# Mutating a minibinder against a Bacteroidia PNPLA domain-containing protein

Target sequence: MGKKVALVLSSGGARGLIHIGVIEELEKHGYTITSVSGSSIGAFVGGMHAMGRLKEFSDWICTLNRLDVFNLMDFTLSNCGVLKANKVFKKLERNIQDVLIEDMNIPFVAMATDIVNNKEIAFTTGSFYKAIRASIAIPTIITSVDEKNRILVDGGVLNPLPISQIERKEGDILVVVNLYGFEKETIKNEQEIGENKPDDDFHIRRLLNIYNISISIKKRIVAFIPKSNEQSQGYISIINRVVGLMLQKNANNTIELNKPDIIIDIPINSAGTFEFYKAKELIQKGRTATRNSIYEYNKRNQPYFEKTSVLNSLTSNRSTE

Starting binder, 63 residues: MTEKELEKAFEKLLKFMEKIADKINKSDLSDKKKAILLSLSDAEFNEVLRDIFPEQYKKYIKQ

The site on this PNPLA domain-containing protein has a hydrophobic patch around F70, M73, F75 and F274, and another around I217, I221 and F224. Polar residues such as N79, R220 and T273 lie at their edges. The binder meets the site with three helices.

Nothing here was measured experimentally: all structures and binding effects are computational predictions. Mutations are always in the binder, and each mutant is compared with the parent sequence, the best design up to that point.

## L14I and I61M

Q: What comes of two hydrophobic swaps, L14I in helix 1 and I61M in helix 3?

A: The pair is expected to hurt. L14 rested against the target's I217, whereas I14 finds no lasting partner. Position 61 leaves target I225 for F202 as the binder moves. Neither mutation can be blamed separately, and both are dropped.

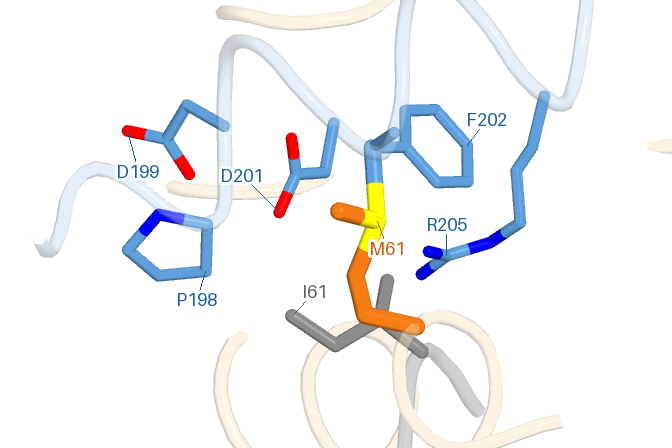
I61M near target D201, F202 and R205, with the old binder overlaid on the new pose (old side chain gray, new orange, target residues blue). These views use one predicted model apiece and draw its polar contacts as dashes; the description keeps to bonds found in a majority of the models.

## A9H, L14R and E47D

Q: How does the binder fare with A9H and L14R in helix 1 and E47D in helix 2?

A: It is far inferior by the score and is discarded. The model cannot place it reliably, so its contacts are unknown. In the parent, A9 and L14 meet the target's F70 and I217, while E47 hydrogen-bonds to T273. Larger polar groups may suit those hydrophobic partners poorly.

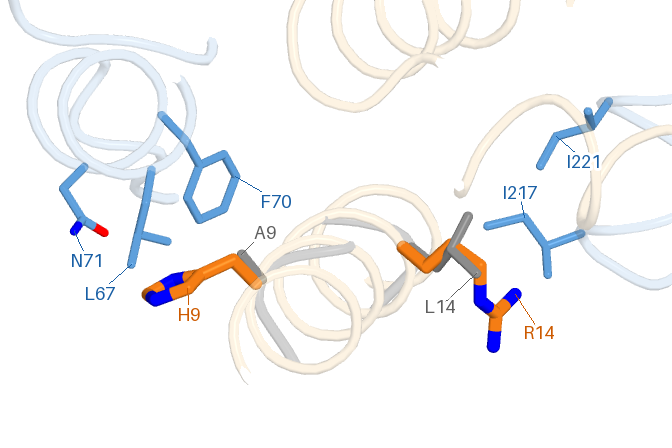
A9H and L14R overlaid on the parent's pose, near target F70, I217 and I221.

## E5R and D42Y

Q: What if two acids are replaced, E5R in helix 1 and D42Y in helix 2?

A: This mutant is inferior by the score and is not kept. R5 still touches target L67. D42 had a salt bridge to target R220 and a hydrogen bond to Y211; in the altered pose, Y42 lies against I236 instead. Losing the charge pair is a plausible cause, though untested alone.

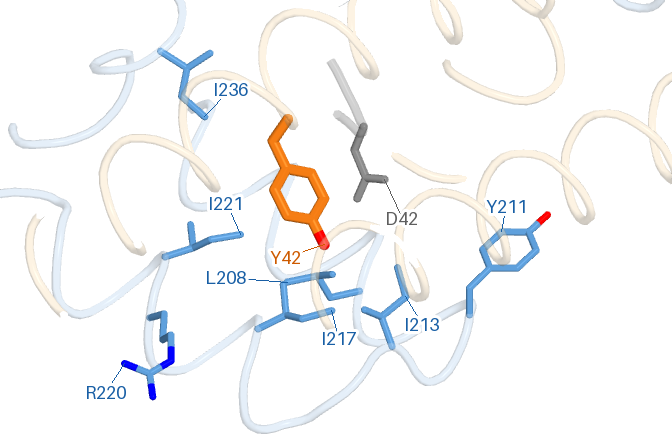
D42Y among target Y211, R220 and I236.

## I52E

Q: What does I52E do at the end of helix 2?

A: It is expected to hurt badly, and no trustworthy pose emerges. I52 nestles among the target's R66, F70, M73 and F274. Despite the nearby arginine, a carboxylate probably pays heavily for shedding water in such an oily pocket. The parent stands.

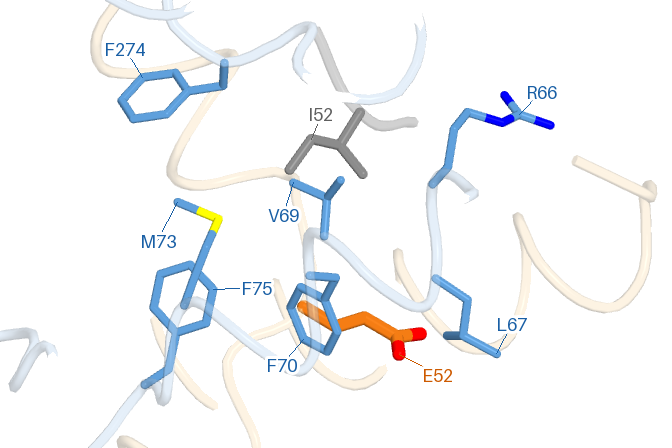
I52E overlaid on the parent's pose, beside target R66, F70, M73 and F274.

## L38F

Q: What follows from the aromatic swap L38F in helix 2?

A: The score is essentially unchanged, so L38 stays. Leucine only grazed target R220, whereas phenylalanine reaches L207, Y211, I213 and I221. The binder also repositions, and its K19 loses target L77. New contacts need not add up to a net gain.

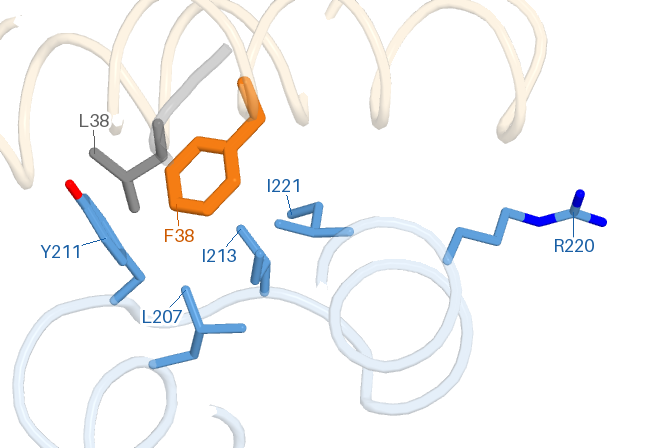
L38F with target L207, Y211, I213 and I221.

## K19E and Y60E

Q: How do two glutamates fare, K19E in helix 1 and Y60E in helix 3?

A: Together they are expected to hurt. Position 19 lets go of target L77, and position 60 leaves K218 and I221 for F202 in a changed pose. Glutamate probably offers less nonpolar surface than either original residue. Neither is retained.

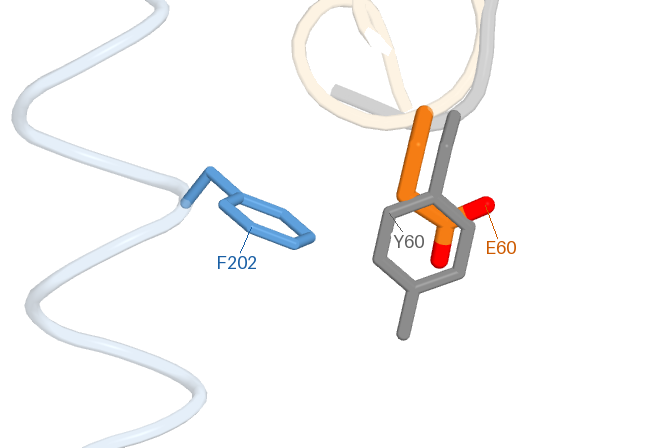
Y60E near target F202, with the old binder overlaid on the new pose.

## L14T

Q: What is the effect of L14T alone in helix 1?

A: The mutant is inferior by the score, and leucine remains. Threonine fails to hold target I217, and the binder moves. Since isoleucine also lost this contact, leucine's reach and shape seem to matter beyond hydrophobicity alone.

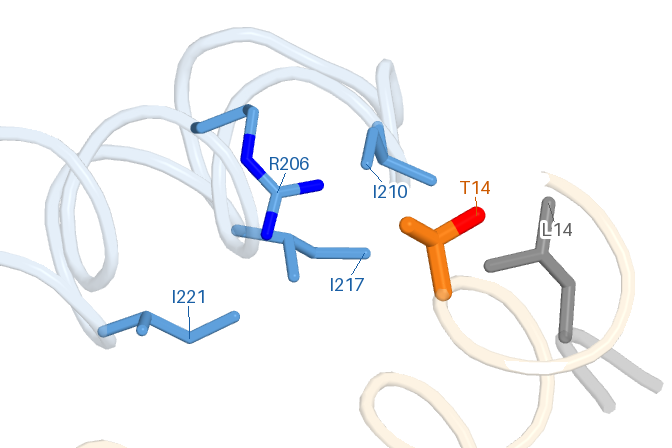
L14T near target I210, I217 and I221.

## L6F, K23R and Q56R

Q: What happens with L6F and K23R in helix 1, plus Q56R in helix 3?

A: The combination is expected to hurt and is set aside. F6 adds target L67 to its R66 contact, and R23 preserves the hydrogen bond to N79. The pose changes, however, and binder positions 1 and 56 lose R66. The contacts identify no clear culprit.

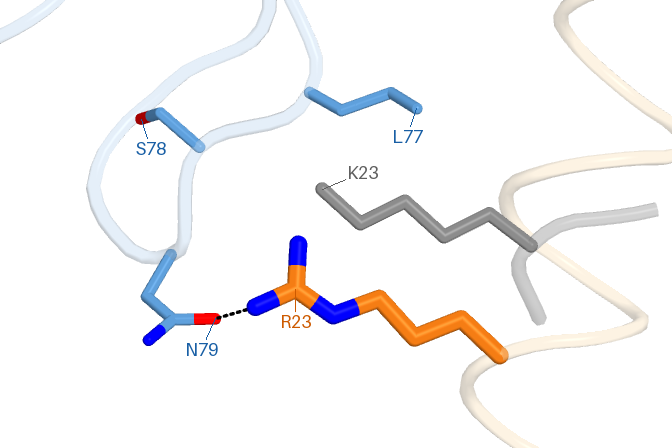
K23R beside target L77, S78 and N79.

## K23F, E44V and I52L

Q: How does K23F in helix 1 perform alongside E44V and I52L in helix 2?

A: This mutant is superior by the score and becomes the parent sequence. Position 23 trades its hydrogen bond with target N79 for contact with L77. V44 keeps target I141, now without a charge beside that hydrophobic residue. L52 extends the pocket contacts to target V69 and Y277, and its backbone bonds to R66. Better nonpolar matching may explain the gain, but no single mutation can claim it.

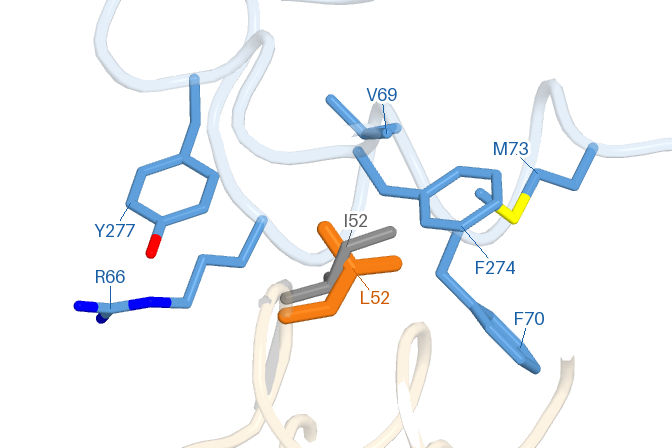
I52L among target R66, V69, F70, M73, F274 and Y277.

## I20V

Q: What does trimming a methyl group with I20V do in helix 1?

A: It is expected to help and is carried forward. I20 leaned on target L77, while V20 only brushes T76 and L77. The binder's F23 now reaches target S78, so the smaller residue may let its neighbour settle, though the contacts leave the cause uncertain.

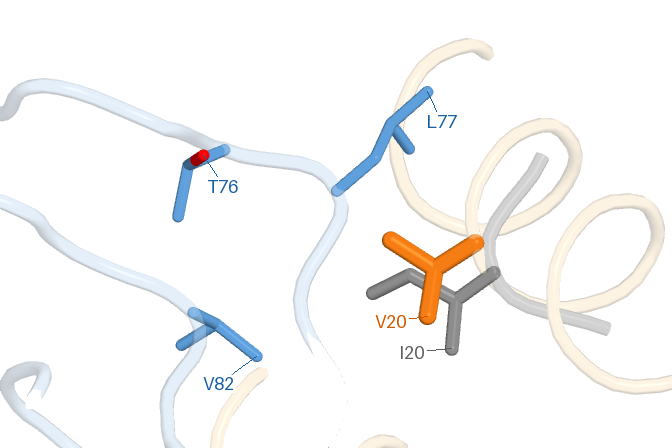
I20V near target T76, L77 and V82.

## V48I

Q: What does adding a methyl group with V48I do in helix 2?

A: By the score, isoleucine is superior, and it joins the parent sequence. Both residues touch the target's M73 and F274, so the partners do not explain the difference. The extra carbon may fill the same hydrophobic space more snugly.

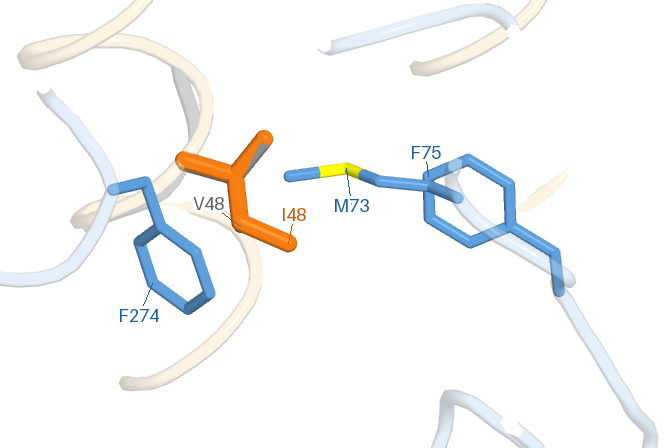
V48I with target M73, F75 and F274.

## R50Q

Q: How does removing a positive charge with R50Q in helix 2 play out?

A: It is expected to make little difference and is not adopted. R50 only skimmed target F224, and Q50 has no regular partner. This side chain appears peripheral to the interface.

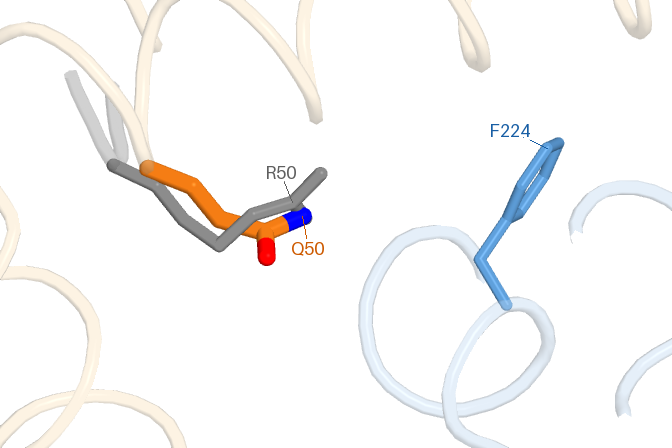
R50Q near target F224.

## L40N, L52F and Y57F

Q: What results from L40N and L52F in helix 2, with Y57F in helix 3?

A: The trio is expected to hurt greatly and is dropped. F52 still occupies the pocket by target F70 and M73, but position 40 loses its faint touch on T140, and position 57 loses I221. The binder's L14 and M17 also leave target I217. The bulkier ring might displace the binder, although the other mutations could be responsible.

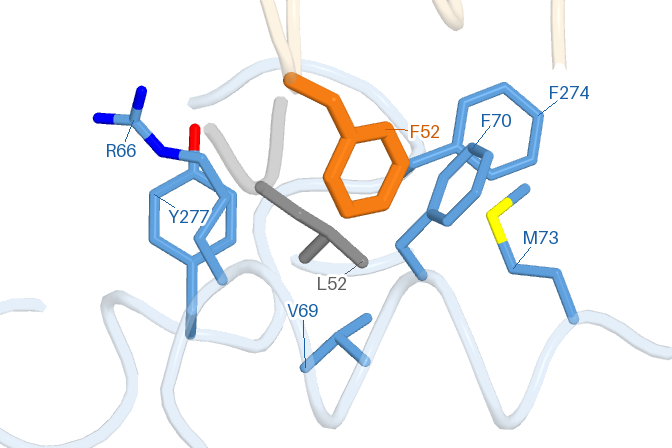
L52F among target V69, F70, M73, F274 and Y277.

## L40E

Q: What does a charge do in helix 2 when introduced as L40E?

A: The score stays about level, and the parent is retained. E40 makes fuller contact with target T140 than leucine did, to no evident benefit. Unlike position 52, this spot tolerates an acid, perhaps because it is more exposed.

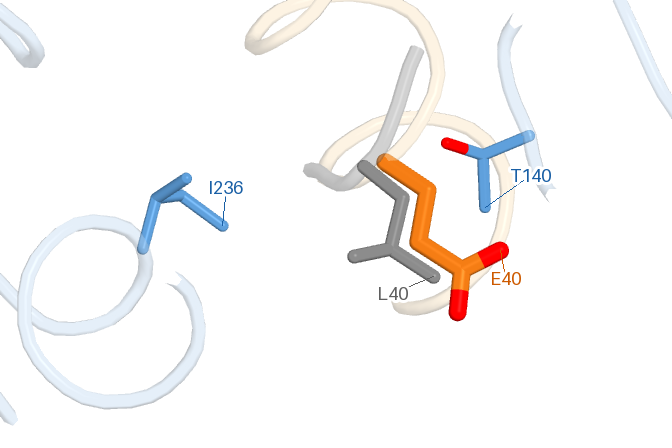
L40E near target T140 and I236.

## E5K, L13Q and Q63W

Q: How do E5K and L13Q in helix 1 combine with Q63W at the C-terminus?

A: The result is far inferior by the score, and none is kept. K5 still meets target L67, and Q13 still meets F70 and F75, but now places a polar amide against aromatic rings, a possible mismatch. Position 63 loses its backbone hydrogen bond to target K218, and the binder's L14 and M17 slip off I217.

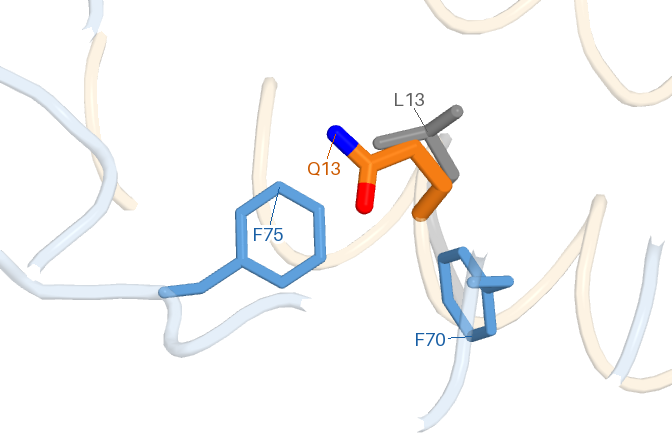
L13Q by target F70 and F75, with the old binder overlaid on the new pose.

## E47Q

Q: What changes when E47Q turns an acid in helix 2 into an amide?

A: The predicted effect is negligible, and E47 stays. Glutamine keeps the contact with target F274 but gives up the hydrogen bond to T273, suggesting that this bond contributes little.

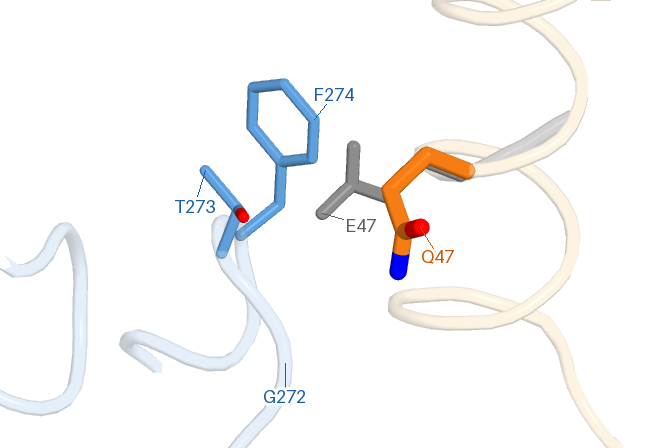
E47Q beside target G272, T273 and F274.

## L37R and N46F

Q: What do L37R and N46F do together in helix 2?

A: They are expected to help, and both are kept. L37 hardly reached target N79, whereas R37 hydrogen-bonds to it and to the backbone of S78. F46 retains target F224 and adds I225. Each seems suited to its surroundings, a hydrogen-bond donor at a polar loop and a ring on a hydrophobic patch, but their contributions are not separated.

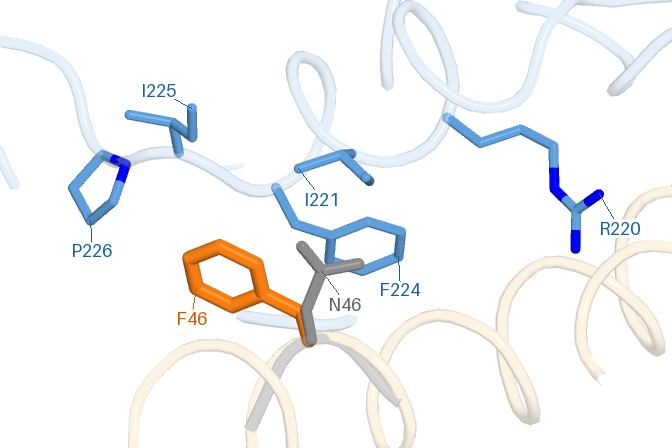
N46F with target I221, F224 and I225.

## The resulting design

The best design carries I20V, K23F, L37R, E44V, N46F, V48I and I52L. It is far superior to the start by the score, and its interface is predicted with confidence.

Final sequence: MTEKELEKAFEKLLKFMEKVADFINKSDLSDKKKAIRLSLSDAVFFEILRDLFPEQYKKYIKQ

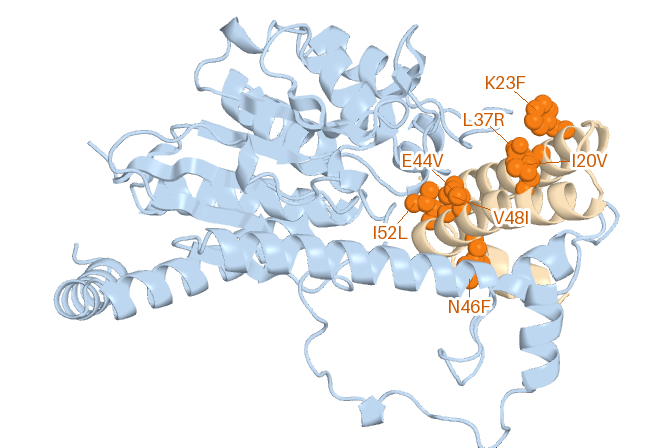
The final complex, with the target pale blue, the binder pale orange and side chains that differ from the start as orange spheres.

## What this target wants

The predictions favor hydrophobic coverage of both patches. The binder's L13, F16, F45, I48 and L52 cover the region around target F70, M73, F75 and F274. L14, M17, F46, Y57 and Y60 cover the region around I217, I221 and F224. Single mutations support leucine over threonine at 14, isoleucine over valine at 48 and the smaller valine at 20.

Support for F23, V44, F46 and L52 comes only from combinations, as does support for a long hydrogen-bond donor at 37, facing target S78 and N79. An acid at 42, paired with target R220, also looks worth preserving. Positions 38, 40, 47 and 50 tolerate the single swaps tried, without gain.

Above all, the predictions argue against an acid at 52 and against losing contact with target I217. More tentatively, they disfavor polar residues at 9 and 13 and a bulky ring at 52.